# Mutating a nanobody against a PRC-barrel domain-containing protein

The starting design was a 126-residue nanobody (VHH) modelled against a PRC-barrel domain-containing protein from Acidimicrobium ferrooxidans. All structures and binding outcomes here are computational estimates, and none has been measured.

Target sequence: MIAMAWLVNERGRVLGTLDAAGPVIWHTEDSHGLLISTPIALWSGLGELGDALALALDRNGLVRSTVRLHPWRPRLVVAPWRIVVLPRALWHDAPPSAGDRLEVRR

Starting nanobody: QVQLVESGGGLVQAGGSLRLSCAVSGRISGSYAMGWFRQAPGKEREFVATIIWSDGRTLYADSVKGRFTISRDTAKNMVFLQMNSLKIEDTALYYCAVLEIPGEGAGGIDFDPDYWGQGTQVTVSS

Predicted structure:
């Protein structure tokens, strides 16, 4: 079952929709981000990947770190609680930064 | 200075089991995870499993999920990989690694051979 959620910033702007994903990432799409409900994920560096940004979230929705992700470079991403992956297409004006507070709404 | 010594590799028949051990010496400051990686001849290094040291949460590669189990002994400063139902394609040099987590325990970790042990060979025969 695909779970859909909305990523919302402190000003109430919807930054995009999120599909639930497992912690090993082989595929991204431009239409939505990924919600990984574990504190560690592997960006495989293989498969159908595009440029993306991982947001390492704590339980209060604070972005503790951002991690650039590239289609040919594997990386591990570690967060206090959850990880959101935003494809470049969803960065719009500017992607979230460390220190931003975000909400995942269902 | 952190040193990693893997052991427990060997020759095993398909369907068999092995238990790898990794002894960690030296002091690791801050947050970290321990991981197992493997490399077969002519292939790129492949992530196998990791365990977050502080809380024991784990992550497995899809190819080993359900067959391999990573565990830790915090008192002995050791990490283990229990490998069951071994297949010929599991043949590889297996490396233990320390995966330092930047900042206050959040960030990205590049795979860098300077964080690896020398490896232990696992060979699975038919």
């Amino acid at each position: 079952m695909i779970a859909m959620a909305w990523l919302v910033n402190e000003r109430g702007r919807v930054l995009g929709t999120l599909d639930a994903a497992g912690p090993v990432i082989w595929h991204t799409e431009d239409s939505h981000g990924l919600l990984i409900s574990t504190p560690i994920a592997l960006w495989s560096g293989l498969g159908e990947l595009g440029d993306a940004l991982a947001l390492a979230l704590d339980r209060n929705g604070l972005v503790r770190s951002t991690v650039r992700l590239h289609p040919w470079r594997p990386r591990l991403v570690v967060a206090p609680w959850r990880i959101v992956v935003l494809p470049r297409a969803l960065w719009h004006d500017a992607p979230p930064s460390a220190g931003d507070r975000l909400e995942v709404r269902r | 200075q952190v040193q990693l010594v893997e052991s427990g590799g060997g020759l095993v028949q398909a369907g068999g089991s092995l238990r790898l051990s990794c002894a960690v010496s030296g002091r690791i400051s801050g947050s970290y995870a321990m991981g197992w990686f493997r490399q077969a001849p002519g292939k790129e290094r492949e992530f196998v499993a990791t365990i977050i040291w502080s809380d024991g949460r784990t992550l497995y590669a899809d190819s080993v999920k359900g067959r391999f189990t990573i565990s830790r002994d915090t008192a002995k400063n050791m990490v283990f990989l229990q490998m069951n139902s071994l297949k010929i394609e599991d043949t590889a040099l297996y490396y233990c690694a320390v995966l330092e987590i930047p900042g206050e325990g959040a960030g990205g970790i590049d795979f860098d051979p300077d964080y690896w042990g020398q490896g232990t060979q696992v060979t699975v025969s038919s």

Numbering is sequential along each chain and follows no antibody scheme. The nanobody's CDR3 lay along a target strand, with backbone hydrogen bonds from G107 to target V78 and from I109 to target L76. Its E104 and D110 formed salt bridges with target R64 and R75, respectively. CDR2 covered target P23, P39, I40 and A41, while framework F47 rested on target L42 and L76, and framework D62 hydrogen-bonded to target W26. Each variant added one mutation to the running best and was compared with it.

## 1. S to P at position 31

S31, in CDR1, had no consistent contact with the target. The proline variant scored above the starting design and became the running best. P31 also stayed clear of the target, so contacts did not explain the gain. Proline restricts the backbone and may have favored a useful loop shape.

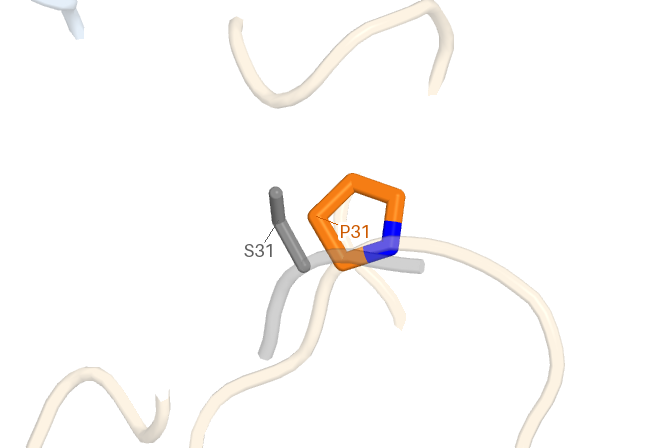
S to P at position 31, with the old side chain gray and the new one orange; target residues, blue in close-ups, are too distant to appear. In every panel, a dashed line is a polar contact in that particular model; the discussion ignores those that don't recur across predictions.

## 2. L to I at position 59

L59, in CDR2, lay against target P23, I40 and A41. Isoleucine was predicted to weaken binding sharply. I59 kept target I40 and A41, exchanged P23 for V24 and reached L42 and L76, while binder D62 settled against target W26. More contacts did not make a better design. The two side chains are isomers, which suggests that shape mattered here as well as hydrophobicity.

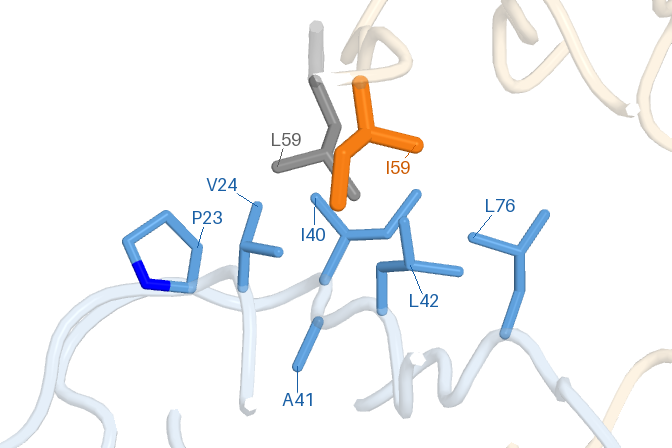
L to I at position 59, beside target P23, V24, I40, A41, L42 and L76.

## 3. I to R at position 109

I109, in CDR3, paired with target L76 through the backbone. The arginine variant scored below the running best. R109 kept that hydrogen bond, and binder F111 gained a backbone bond to target P74 and contact with R75, but binder F47 lost target L76. Isoleucine branches at the beta carbon and favors extended backbones, so it may have supported the strand pairing better.

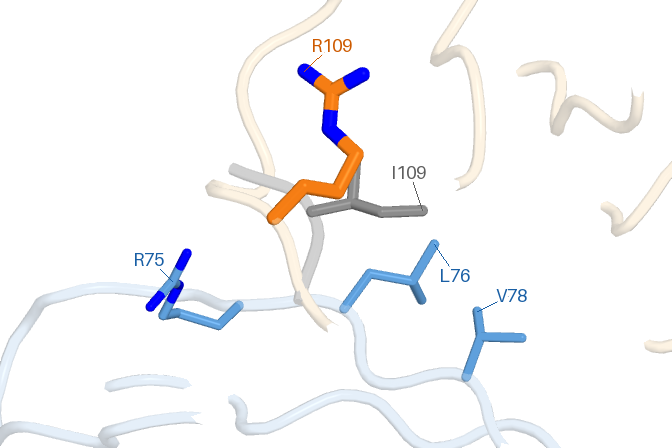
I to R at position 109, with target R75, L76 and V78.

## 4. G to R at position 108

G108, in CDR3, only grazed target V67, R75 and L76. With arginine, the design was expected to be a much weaker binder. No reliable binding arrangement emerged. Between two residues bonded to the target strand, there was probably little room for a long side chain, especially a positive one near target R75.

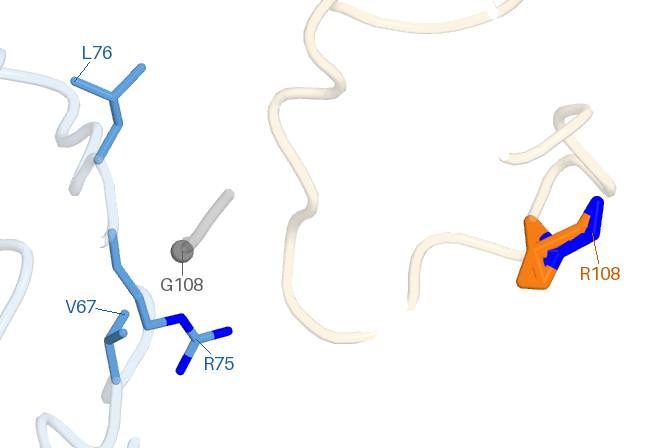
G to R at position 108, overlaid on the earlier pose with target V67, R75 and L76.

## 5. I to V at position 52

I52, in CDR2, rested on target I40 in the running best. Shortening it to valine was expected to reduce affinity greatly. V52 still touched target I40, so no lost partner accounted for the drop. With one carbon fewer, it may have filled the space less snugly.

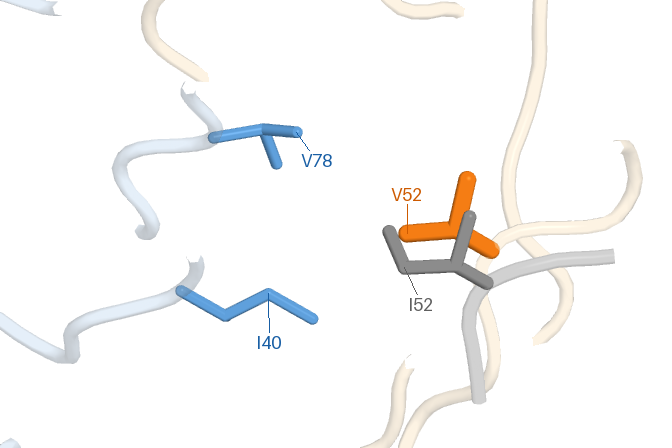
I to V at position 52, near target I40 and V78.

## 6. I to E at position 109

This mutation placed an acid where I109 bonded to the backbone of target L76. The variant scored far below the running best. E109 made no lasting target contact, and the nanobody shifted. Binder F47 moved from target L76 to V24, binder R57 left target P39, and binder L59 left target I40. New contacts, from binder I101 to target L76 and binder G105 to the backbone of target R64, did not compensate. Losing isoleucine's strand preference may have loosened the pairing.

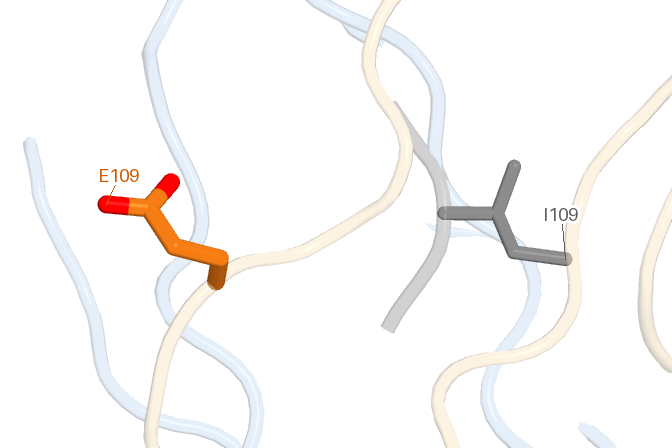
I to E at position 109, with the earlier binder overlaid on the new pose and no target residue near enough to draw.

## 7. I to F at position 52

Here an aromatic ring replaced the I52 side chain that met target I40. A large loss of affinity was predicted, and the complex could not be modelled with confidence. Since valine had also fared badly, the site appeared to need a close fit, with phenylalanine probably too bulky.

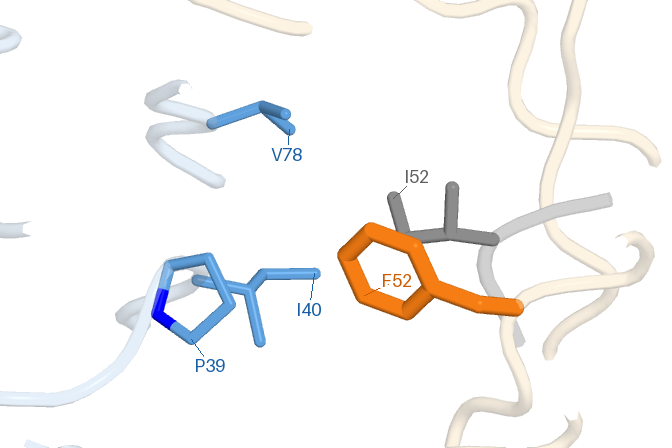
I to F at position 52, with target P39, I40 and V78.

## 8. L to H at position 59

Histidine replaced the leucine that covered target P23, I40 and A41. This variant was expected to be a far weaker binder, and its placement on the target was uncertain. A flat, polar ring was probably a poor match for the nonpolar surface that leucine fitted.

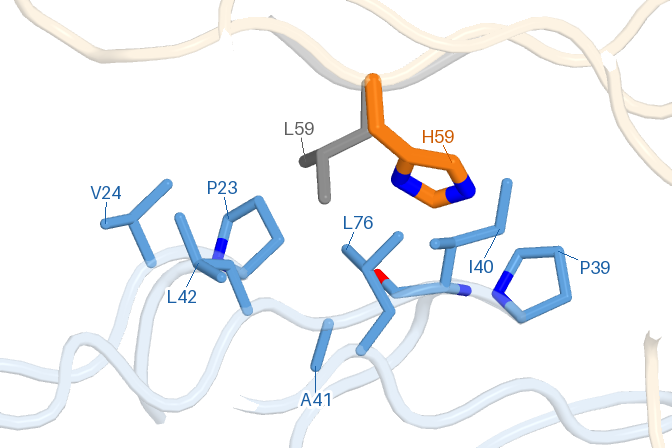
L to H at position 59, overlaid on the earlier pose among target P23, V24, P39, I40, A41, L42 and L76.

## 9. I to L at position 109

Leucine preserved the size and hydrophobicity of I109, the backbone partner of target L76. The mutation was predicted to weaken binding severely, and it yielded no dependable pose. Leucine branches one carbon farther from the backbone, so the result supported a role for beta branching.

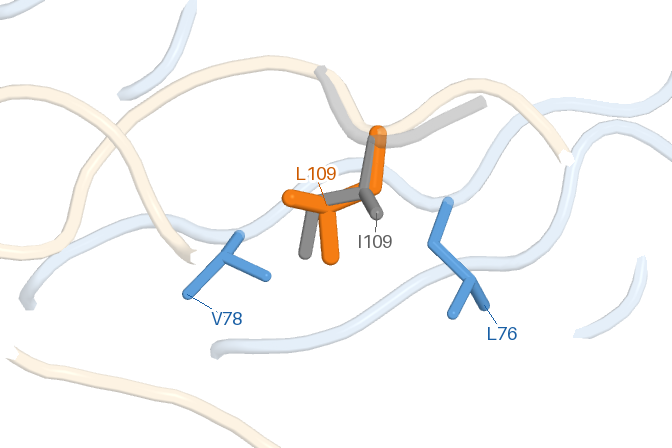
I to L at position 109, next to target L76 and V78.

## 10. F to L at position 111

F111, in CDR3, sat against target L42, P74 and L76. Leucine was expected to enhance affinity, and this variant became the running best, carrying P31 and L111. L111 retained target P74 and L76 but no longer reached L42. The smaller, more flexible side chain may have let the surrounding interface settle more comfortably.

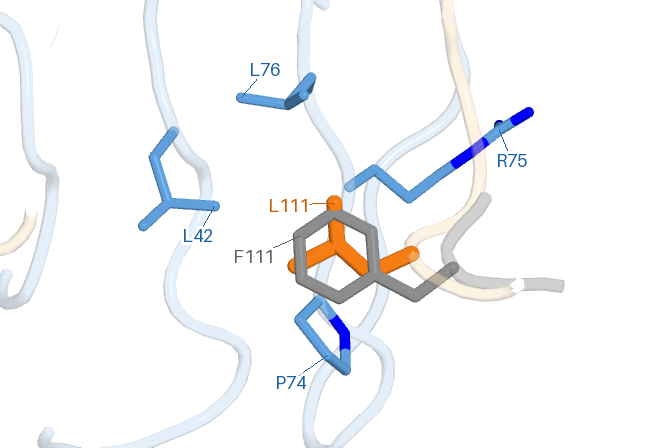
F to L at position 111, with target L42, P74, R75 and L76.

## 11. G to R at position 107

G107 formed CDR3's backbone hydrogen bond to target V78. The arginine variant scored far below the running best and had no trustworthy pose. As at position 108, the loop may have needed glycine's small size or backbone freedom to lie along the strand.

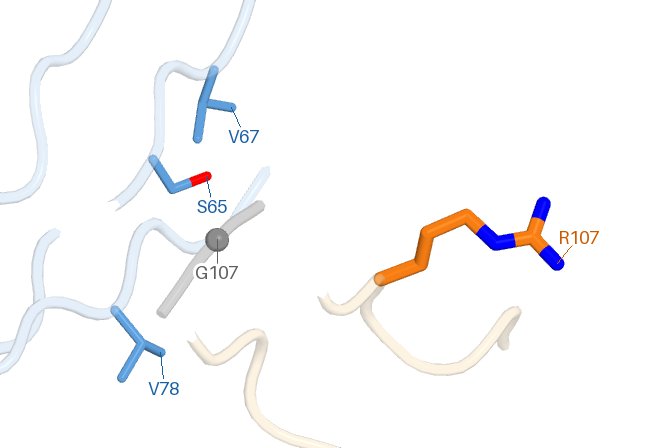
G to R at position 107, overlaid on the earlier pose with target S65, V67 and V78.

## 12. G to D at position 105

G105, in CDR3, made only a glancing contact with target V78. Aspartate was expected to reduce affinity substantially. Yet D105 formed a salt bridge with target R64 and lay against target P80, so its contacts did not explain the loss. Giving up a flexible glycine may have cost more than an exposed ion pair returned.

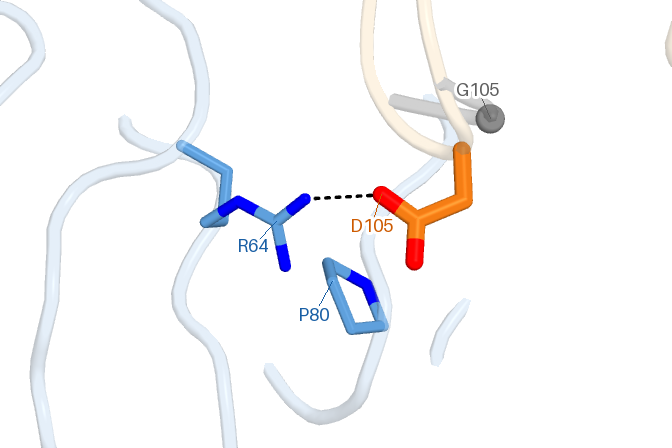
G to D at position 105, beside target R64 and P80.

## 13. L to F at position 59

In the running best, L59 now touched target L42 as well as P23, I40 and A41. Phenylalanine was predicted to weaken binding markedly. F59 exchanged target A41 for L76. Nearby, binder F47 lost target L42, and binder D62 lost both its contact with target V24 and its hydrogen bond to W26. The ring apparently disturbed its neighbors, again pointing to a site suited to leucine's shape.

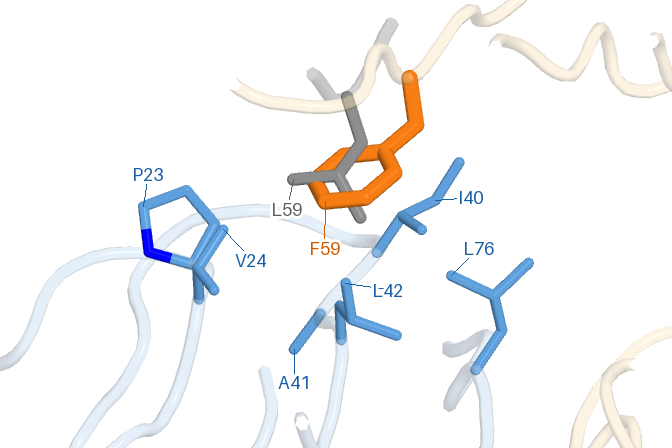
L to F at position 59, among target P23, V24, I40, A41, L42 and L76.

## 14. D to G at position 110

D110, in CDR3, formed salt bridges with both target R73 and R75 in the running best. The glycine variant was expected to be a much weaker binder. G110 merely brushed target P74, and the nanobody changed position. Binder F47 traded target L76 for V24, binder R57 traded target P39 for I40, binder L59 lost target L42, and binder I101 gained target L76. The salt bridges had probably anchored the pose, although added flexibility could also have contributed.

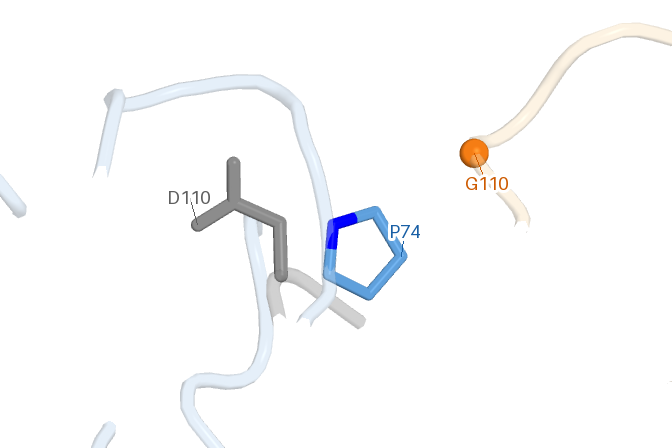
D to G at position 110, with the earlier binder overlaid on the new pose near target P74.

## 15. I to K at position 109

Lysine put a flexible, positive side chain in place of I109, which still paired with target L76. It scored far below the running best, with no credible docking arrangement. Positive, negative and nonpolar replacements had all lost ground, and none was beta-branched. Why arginine cost less than the others remained unclear.

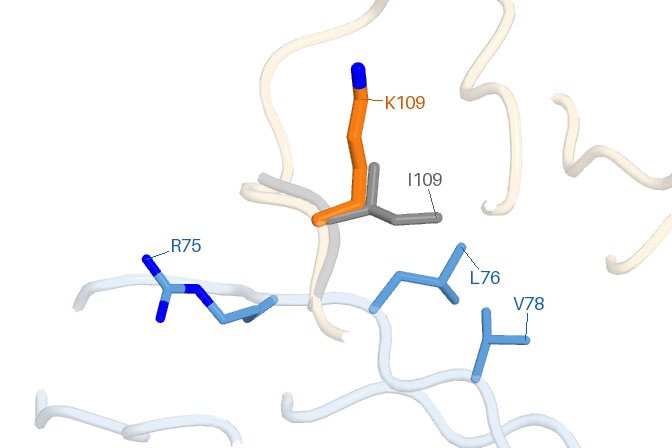
I to K at position 109, with target R75, L76 and V78.

## 16. T to F at position 58

T58, in CDR2, had no persistent target contact. Phenylalanine was predicted to strengthen binding, and the mutation was kept. F58 only skimmed target I40, which hardly explained the gain. It may have helped indirectly by positioning the neighboring binder residues R57 and L59.

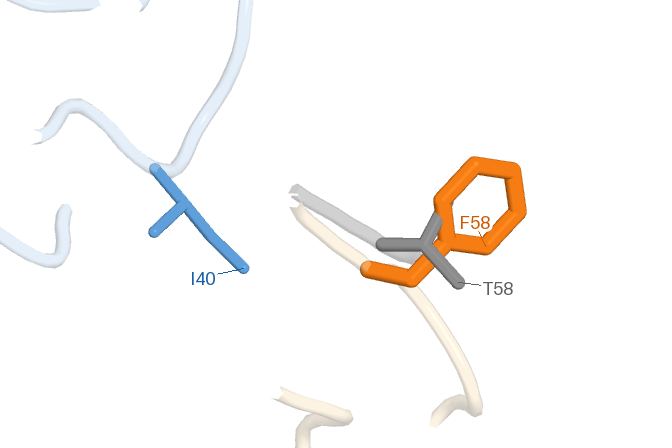
T to F at position 58, near target I40.

## The best design and what the target favors

The best design combined S to P at position 31, F to L at position 111 and T to F at position 58. It scored far above the starting design, and its interface was predicted with confidence.

Final nanobody: QVQLVESGGGLVQAGGSLRLSCAVSGRISGPYAMGWFRQAPGKEREFVATIIWSDGRFLYADSVKGRFTISRDTAKNMVFLQMNSLKIEDTALYYCAVLEIPGEGAGGIDLDPDYWGQGTQVTVSS

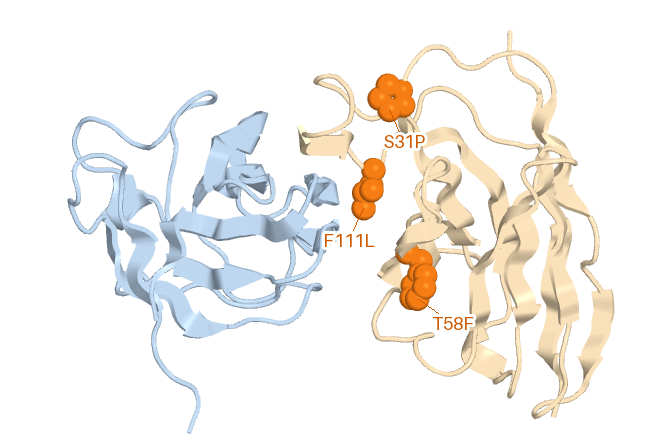
The final complex, with the target pale blue, the binder pale orange and the side chains changed from the start as orange spheres.

The predictions favored a CDR3 paired backbone to backbone with target L76 and V78, using a beta-branched isoleucine at binder position 109 and glycines at 105, 107 and 108. They also favored an acid at 110, facing target R73 and R75.

The nonpolar surface was best served by closely fitted side chains: binder I52 on target I40, L59 on target P23 and I40 through L42, and L111 on target P74 and L76. Binder F47 on target L42 and L76, I101 on target V78, D62 bonded to target W26, and R57 on target P39 completed the modelled interface but were never varied. Binder R57 also lay near the like-charged target R59.

Predicted gains came from a smaller hydrophobic residue at 111 and from proline at 31 and phenylalanine at 58, which made little or no target contact. The predictions argued against changing size or shape at 52 and 59, replacing I109, putting charged side chains on those CDR3 glycines, or removing the acid at 110, even when a mutation added contacts.